# Reading the interface between an antibody and a C-type cytochrome

The starting design is an antibody Fv that sits across loops and helices of its target, a C-type cytochrome from Pseudomonadota. All structures and binding changes here are computed, not measured.

Target sequence: MKTLHLLAVCAALVLPASDARGEDAAAGEARYAETCINCHGKAGKGMASFPSIVGRDADYIADRLMQYRAREMVGPNSAIMMSWAEKLSDEEIANLAAYISATFQ

Starting design: VH: QVQLVQSGAEVKKPGASVKVSCKASGYTFTDYLINWVRQATGQGLEWMGWIFLLSGTTGYAQKFQGRVTMTRNTSISTAYMELSSLRSEDTAVYYCARALDVIHPFTLDYWGQGTTVTVSS VL: QSVLTQPPSVSAAPGQKVTISCSGSSSNIGENFVSWYQQLPGTAPKLLIYDDNKRPSGIPDRFSGSKSGTSATLGITGLQTGDEADYYCGTPDNSVDEGLVFGGGTKLTVL

Folding the sequences together gives this model.
């Protein structure tokens, strides 16, 4: 995937490189704060008609964002997410999925 | 220029319904959400709900659930708010307000001029 | 009773600075971005600040916003008589009363 250099730097801390698969959770955190908080909240719990994203793994989040970007209706409130997701890059999706899945357990 | 122009003042009796319109111009109507906010005389702002104008999906404040209906007609770029079972406490100025964009559904960047609804016997 | 607490009024002379506080909780200001609105007498509210500290186009830089914990602050410098208005903070709330909540408003008098 696209961020292997960043993950290699993390491995220099003697930690396993298990999250070095091209994701950047710090970039995901920044992107989440910029674009997702106003609907899903700082803790991912959602609000009003905007659903919780707590307890989902990275593959689930990434697949859902790719479906919205592809304009797939996957639930009753998909239209808002599709309008937002249409310009997301693969890198942004991977970064968001890493952050959301790691942080909102 | 972005404009939201609302329907004129209404006088209603308790138990009736009111439907306020909000006609948008100067932007792509279906790209945005509209929020409805009311303000009783000399009082603060009270959020009622939003509608996403492309899909018609809504989210209502719990206080108004069951009494409020928000709709739109995309062909004439007009949003509507209908409040039923009116009480004297519903006397207020009713505003439609556009959300800044789809990632700021609660940030209200342009507001209509307001519609005064008076509920009296 | 508003979910967000603001002082009912503040005042200062032309050219001076004021701040207006907005106190909330972890379910609103603590988790979500704050917006500020100006309501001039007899008019609809106008967006002044969003995302805690950003100004929309056309809002002069003498208006500023900040947040710490569960409190937000609107700052206004170089006060003008035309700033005399009601000011509201607003933010989403993640509790059972989900949606947009507002402070009770602060009346600014420029003396």
């Amino acid at each position: 995937m696209k961020t292997l250099h960043l993950l290699a730097v993390c491995a220099a801390l003697v930690l396993p490189a298990s999250d070095a698969r091209g994701e950047d959770a710090a970039a995901g955190e920044a992107r989440y704060a910029e674009t997702c908080i106003n609907c899903h909240g700082k803790a991912g719990k959602g609000m009003a008609s905007f659903p919780s994203i707590v307890g989902r793994d990275a593959d689930y989040i990434a697949d859902r964002l790719m479906q919205y970007r592809a304009r797939e209706m996957v639930g009753p409130n998909s239209a808002i997410m599709m309008s937002w997701a249409e310009k997301l890059s693969d890198e942004e999706i991977a970064n968001l999925a890493a952050y959301i899945s790691a942080t909102f357990q | 220029q972005v404009q939201l122009v609302q329907s004129g003042a209404e006088v209603k009796k308790p138990g009736a319904s009111v439907k306020v319109s909000c006609k948008a111009s100067g932007y792509t109507f279906t790209d945005y959400l509209i929020n409805w906010v009311r303000q009783a005389t000399g009082q603060g702002l009270e959020w009622m709900g939003w509608i996403f104008l492309l899909s018609g999906t809504t989210g209502y404040a719990q206080k108004f659930q069951g009494r409020v209906t928000m709709t739109r007609n995309t062909s004439i770029s007009t949003a509507y708010m209908e409040l039923s079972s009116l009480r004297s406490e519903d006397t207020a100025v009713y505003y439609c307000a556009r959300a800044l964009d789809v990632i700021h559904p609660f940030t209200l960047d342009y507001w209509g001029q307001g519609t005064t609804v008076t509920v009296s016997s | 009773q508003s979910v967000l607490t603001q002082p009912p009024s503040v005042s200062a002379a032309p050219g001076q600075k004021v701040t207006i506080s907005c106190s909330g909780s972890s379910s609103n200001i603590g988790e979500n971005f704050v917006s500020w609105y100006q309501q001039l007498p007899g008019t609809a509210p106008k967006l002044l600040i969003y995302d805690d500290n950003k100004r929309p186009s056309g809002i002069p830089d003498r208006f500023s916003g900040s947040k710490s914990g569960t409190s937000a602050t609107l700052g206004i410098t170089g006060l003008q008589t035309g700033d005399e208005a009601d000011y509201y903070c607003g933010t989403p709330d993640n509790s059972v009363d989900e949606g947009l909540v507002f402070g009770g408003g602060t009346k600014l008098t420029v003396l």

H: and L: mark the antibody's heavy and light chains, and target residues have no prefix. Numbering runs sequentially along each chain rather than by an antibody scheme.

In CDR-H2, H:W50 rests against S49, F50 and I80, and H:F52 against A79 and I80. CDR-H3 sets H:I103 on T35 and W84, H:P105 on C39 and F50, and H:F106 on M47 and F50. From the light chain, L:E31 pairs backbones with K42, L:F33 covers I37, and L:P92 meets M47.

Each variant is compared with the parent sequence, the best design up to that point.

## 1. H:F106->S

What happens when a small, polar serine replaces this CDR-H3 ring?

Result: Predicted affinity is lower, and the swap is dropped. The phenylalanine lies against M47 and F50, a hydrophobic patch that serine is probably ill suited to cover. The variant cannot be placed on the target with confidence, so its contacts are unknown.

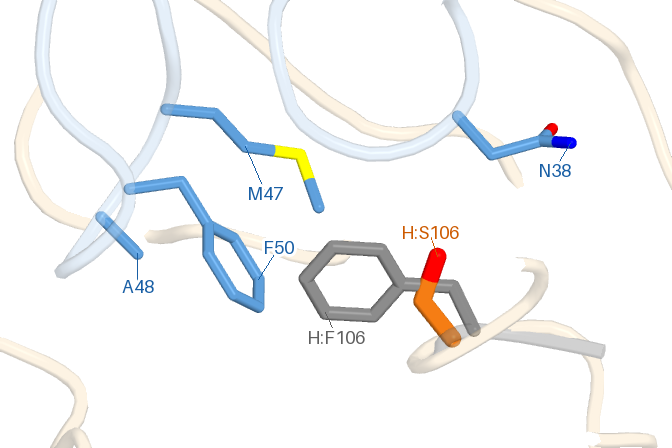
H:F106->S beside N38, M47, A48 and F50, with the old side chain gray, the new one orange and target residues blue. In every panel, a dashed line is a polar contact in that particular model; some don't hold up in repeat predictions, and the text doesn't count them.

## 2. H:G59->A + L:D51->Q

What comes of adding a methyl group in CDR-H2 and removing a charge in CDR-L2?

Result: The modelled interaction is about as strong as before, so the parent sequence stays. H:A59 only brushes S49, as glycine does. L:Q51 gives up the aspartate's faint contact with N38, and H:W50 comes away from S49. Neither swapped position appears to carry much of this interface.

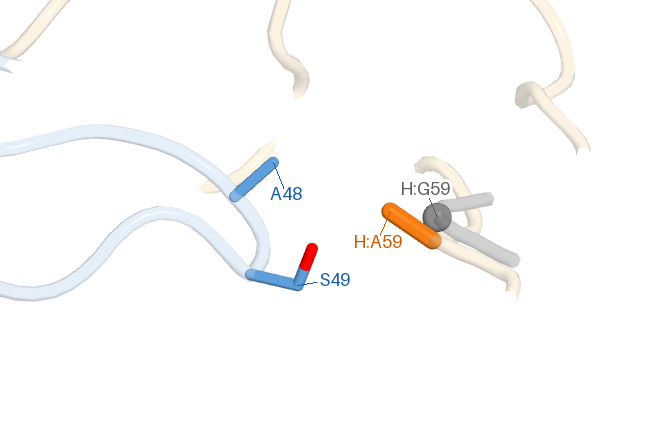
H:G59->A with target residues A48 and S49.

## 3. L:G30->Q

Does it matter if this CDR-L1 glycine gains a long, polar side chain?

Result: Predicted affinity hardly moves, and the swap is not kept. Both residues merely graze K42, suggesting that the added atoms find little to hold. H:H104 settles against N38 without evident benefit.

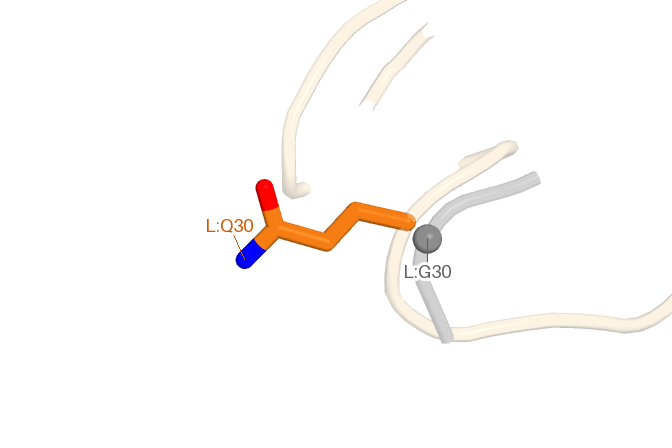
L:G30->Q, with no target residue near enough to draw.

## 4. L:D93->I

How does a hydrophobic side chain fare in place of this CDR-L3 acid?

Result: There is no real change in predicted affinity, and the parent sequence stands. Aspartate skims M47, while isoleucine skims M47 and A48. Elsewhere, H:W50 gains a hydrogen bond to the A48 backbone, H:H104 gains one to N38, and H:F106 reaches A48. Lost packing of H:W50 with S49 and of L:E31 with K42 may offset these gains.

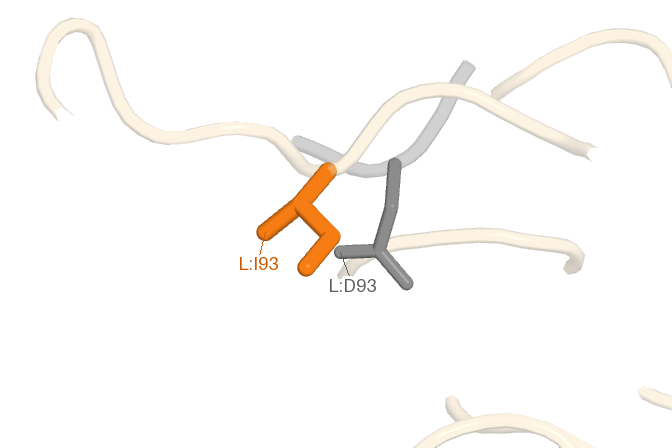
L:D93->I, with no target residue in drawing range.

## 5. L:N32->W

What does a bulky tryptophan do in place of this CDR-L1 asparagine?

Result: The modelled interaction gets stronger, and the swap enters the parent sequence. Asparagine makes only glancing contact with I37, G41, K42 and M47. Tryptophan lies along the target loop from N38 through G41 and against G46 and M47. Glycines leave their backbone accessible, which probably suits a flat ring.

Nearby, H:H104 takes over from the H:I103 backbone in hydrogen bonding to N38. L:E31 shifts its packing from K42 to G41, and L:P92 eases off M47.

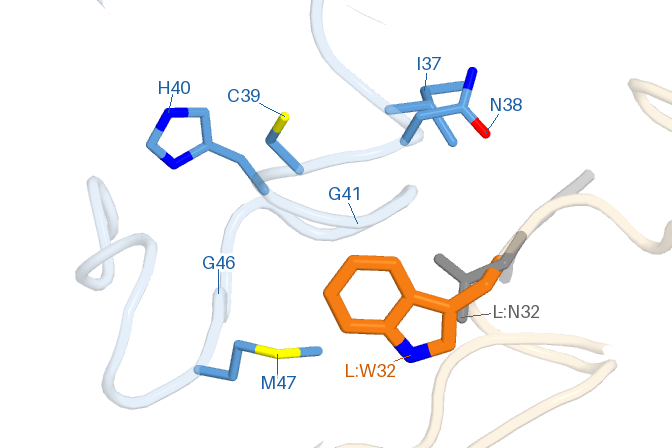
L:N32->W with target residues I37 through G41, G46 and M47.

## 6. H:S55->N + L:P92->Y

What follows when an amide enters CDR-H2 and a tyrosine replaces the CDR-L3 proline?

Result: Predicted affinity is far lower, and both swaps are discarded. In the parent sequence, H:S55 lightly touches A79, and L:P92 does the same with N38 and M47. No reliable placement emerges for the variant. Tyrosine might crowd the interface or reshape a loop that proline restrains, but the effects of the two swaps cannot be separated.

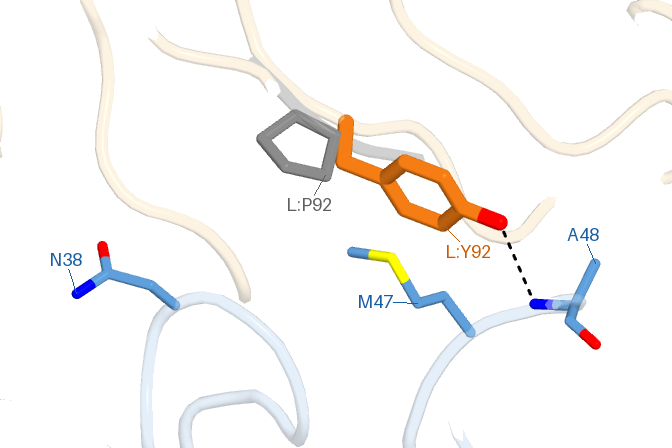
L:P92->Y with target residues N38, M47 and A48.

## 7. L:D93->V

With L:W32 in place, how does valine do at this CDR-L3 position?

Result: The modelled interaction gets weaker, so aspartate stays. Either residue just brushes M47, and the differences lie elsewhere. Hydrogen bonds disappear from L:D51 to N38, from L:N94 to the G46 backbone and from L:E98 to the A48 backbone. The H:I103 backbone regains N38 and L:E31 leans on K42 again, apparently without making up the loss.

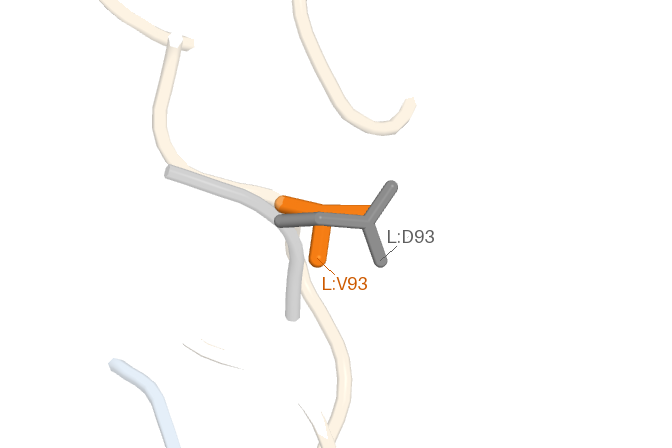
L:D93->V, with no target residue close enough to show.

## 8. H:T57->A + H:I103->F

What if one heavy-chain side chain shrinks while another grows?

Result: This pair lowers predicted affinity and is set aside. H:A57 loses the threonine's faint contacts with P76 and N77. H:F103 meets T35 and W84 as isoleucine does and adds a backbone hydrogen bond to N38, while L:D51 loses its own bond to N38. The larger ring finds no new packing partner, though either swap could be responsible.

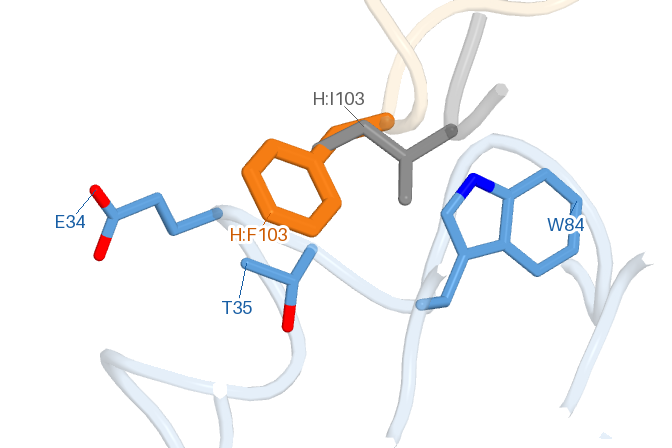
H:I103->F with target residues E34, T35 and W84.

## 9. L:D93->I

Does isoleucine behave differently here now that the parent sequence carries L:W32?

Result: Predicted affinity is again about level, and the swap is left out. Isoleucine has no lasting contact with the target. As with valine, the bonds from L:N94 to G46 and from L:E98 to A48 vanish. This time, however, L:E98 hydrogen bonds to the side chain and backbone of S49, and L:E31 to the K42 backbone. These replacements may explain why two similar residues fare differently.

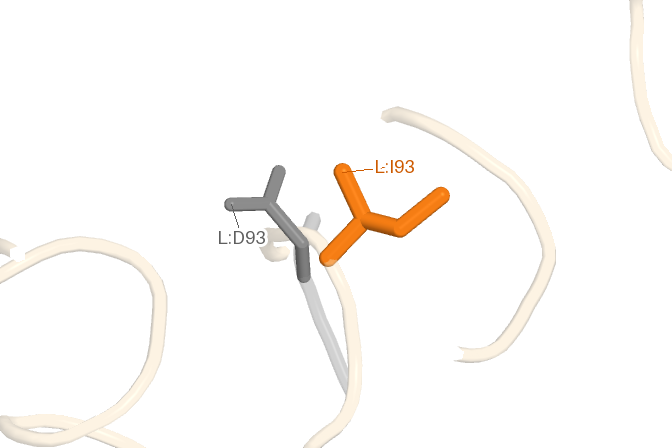
L:D93->I, with the target too distant to be drawn.

## 10. H:L33->V + H:F106->V

How does the interface respond to valines in both CDR-H1 and CDR-H3?

Result: The modelled interaction weakens, and neither swap is kept. H:V33 loses the leucine's slight touch on I80. H:V106 leaves M47 and F50 and only grazes N38. Although L:P92 closes on M47, H:W50 loses I80, and L:E98 loses M47 and its bond to A48. Taken with the serine variant, this suggests that H:106 needs reach as well as hydrophobicity, but the CDR-H1 swap may contribute.

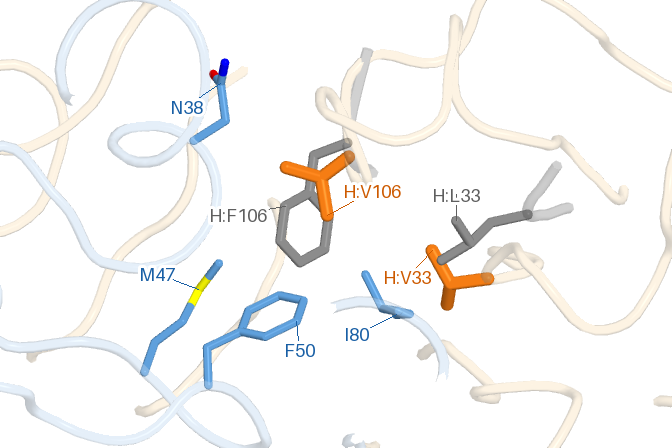
H:L33->V + H:F106->V with target residues N38, M47, F50 and I80.

## 11. L:P92->L

What does leucine bring in place of the CDR-L3 proline?

Result: Predicted affinity falls, so proline remains. Leucine sits more firmly against M47, and the H:I103 backbone bonds to N38. However, H:F106 loses M47, H:W50 loses F50 and L:E31 loses A43. A larger residue here may displace useful neighbours, which would also fit the tyrosine variant.

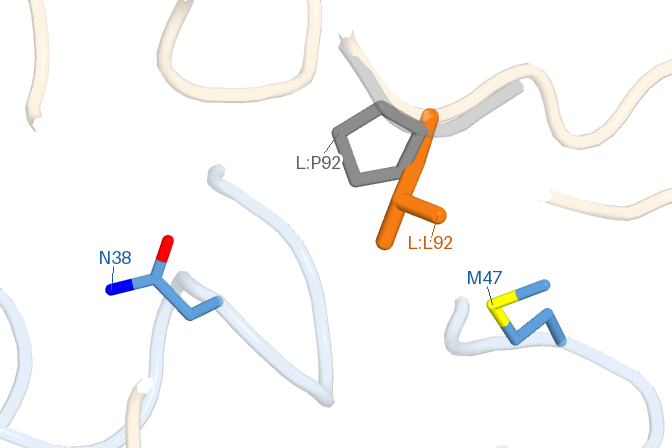
L:P92->L with target residues N38 and M47.

## 12. L:F33->Y

What difference does a hydroxyl make on this CDR-L1 ring?

Result: Predicted affinity is higher, and the swap is carried forward. Tyrosine keeps the ring's contact with I37 and adds a hydrogen bond to the backbone of A33, in a target helix. The gain probably comes from adding a polar anchor without giving up packing.

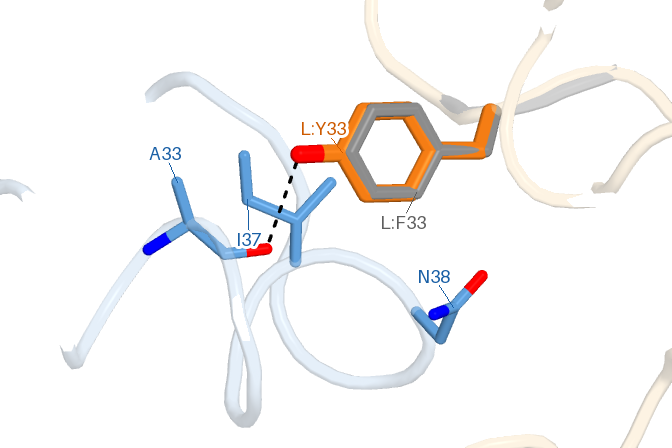
L:F33->Y with target residues A33, I37 and N38.

## 13. H:I103->P + L:W32->F

What happens with a proline in CDR-H3 and a smaller ring in CDR-L1?

Result: Together they strengthen the modelled interaction, and both join the parent sequence. Proline retains the contacts with T35 and W84. Phenylalanine keeps N38, G41 and M47 but lets go of H40 and G46. Around them, H:V102 now meets I80, L:Y33 meets N38 and L:N94 meets M47, while H:H104 loses its packing with N38. Proline may steady its loop, and the smaller ring may let neighbours approach, but neither swap can be credited alone.

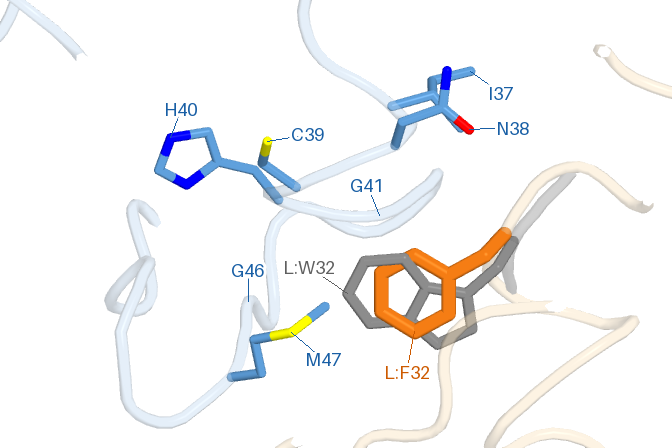
L:W32->F with target residues I37 through G41, G46 and M47.

## 14. L:Y33->W

How does tryptophan compare with tyrosine at this position?

Result: It gives lower predicted affinity, so tyrosine stays. The local contacts do not explain this, since both rings touch A33, I37 and N38 and bond to the A33 backbone. The cost may lie in hydrogen bonds lost from L:D51 to N38 and from L:E98 to S49, despite new ones from the H:P103 backbone to N38 and from L:E98 to the A48 backbone.

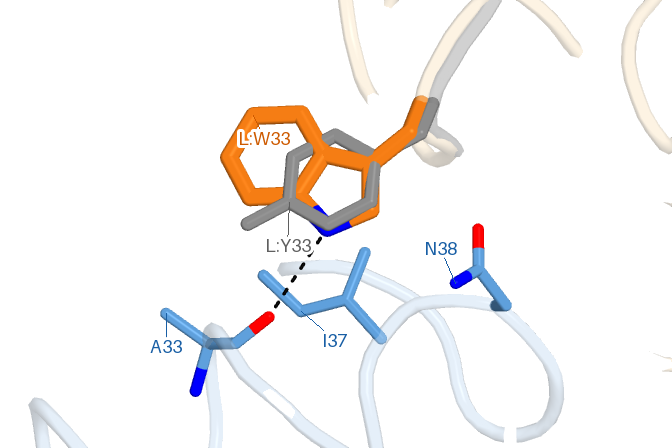
L:Y33->W with target residues A33, I37 and N38.

## 15. L:D97->T + L:E98->I

What if two neighbouring CDR-L3 acids become uncharged, branched residues?

Result: The modelled interaction is weaker, and the parent sequence is retained. L:D97 pairs backbones with A48, while L:E98 stretches along M47, A48 and S49 and hydrogen bonds to S49. Neither replacement stays in contact with the target. H:W50 also loses S49 and F50, though L:P92 gains M47. Isoleucine cannot make glutamate's side-chain hydrogen bonds, which is a plausible cause, but neither swap is tested alone.

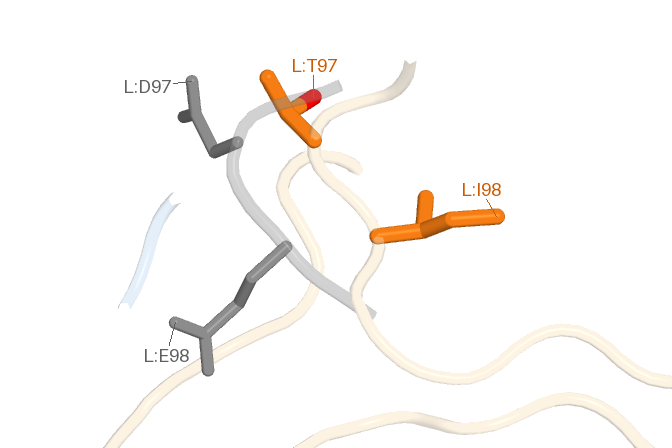
L:D97->T + L:E98->I, with the old binder laid onto the new pose and no target residue near enough to draw.

## The best design and what the predictions favor

The best design is variant 13, which differs from the start by H:I103->P + L:N32->F + L:F33->Y. Its predicted affinity is far higher than the starting design's, and its interface is modelled with moderate confidence.

Final design: VH: QVQLVQSGAEVKKPGASVKVSCKASGYTFTDYLINWVRQATGQGLEWMGWIFLLSGTTGYAQKFQGRVTMTRNTSISTAYMELSSLRSEDTAVYYCARALDVPHPFTLDYWGQGTTVTVSS VL: QSVLTQPPSVSAAPGQKVTISCSGSSSNIGEFYVSWYQQLPGTAPKLLIYDDNKRPSGIPDRFSGSKSGTSATLGITGLQTGDEADYYCGTPDNSVDEGLVFGGGTKLTVL

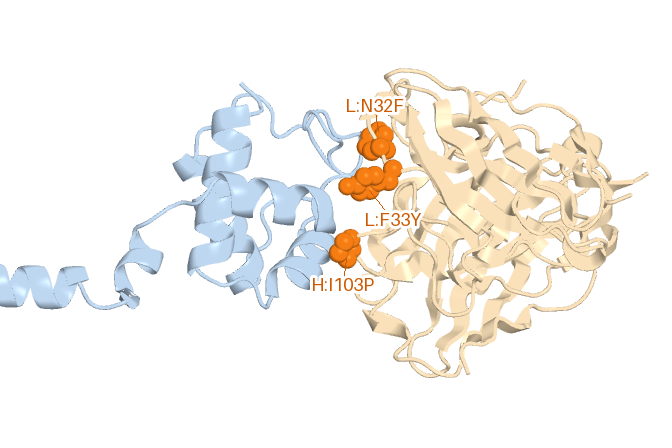
The whole final complex, with the target pale blue, the binder pale orange and side chains that differ from the start as orange spheres.

The predictions favor hydrophobic cover from the heavy chain. H:W50 and H:F52 lie over I80, H:V102 and H:P103 against W84, and H:P105 and H:F106 over F50. Of these, H:106 is the only position swapped alone, and the results favor its phenylalanine, which also reaches M47.

In CDR-L1, they favor an aromatic ring at L:32, against N38, G41 and M47. At L:33 they favor tyrosine, which covers I37 and bonds to the A33 backbone.

Polar contacts complete the modelled interface. H:H104 and L:D51 bond to N38, L:E31 to the backbone of K42 and A43, and L:N94, L:D97 and L:E98 to the loop from G46 to S49.

The predictions argue against shrinking H:106, enlarging L:92, placing tryptophan at L:33 or valine at L:93, and trading the acids at L:97 and L:98 for threonine and isoleucine. Adding atoms at fringe positions such as L:30 does little, and a closer contact at one position can come with lower predicted affinity when neighbours lose theirs.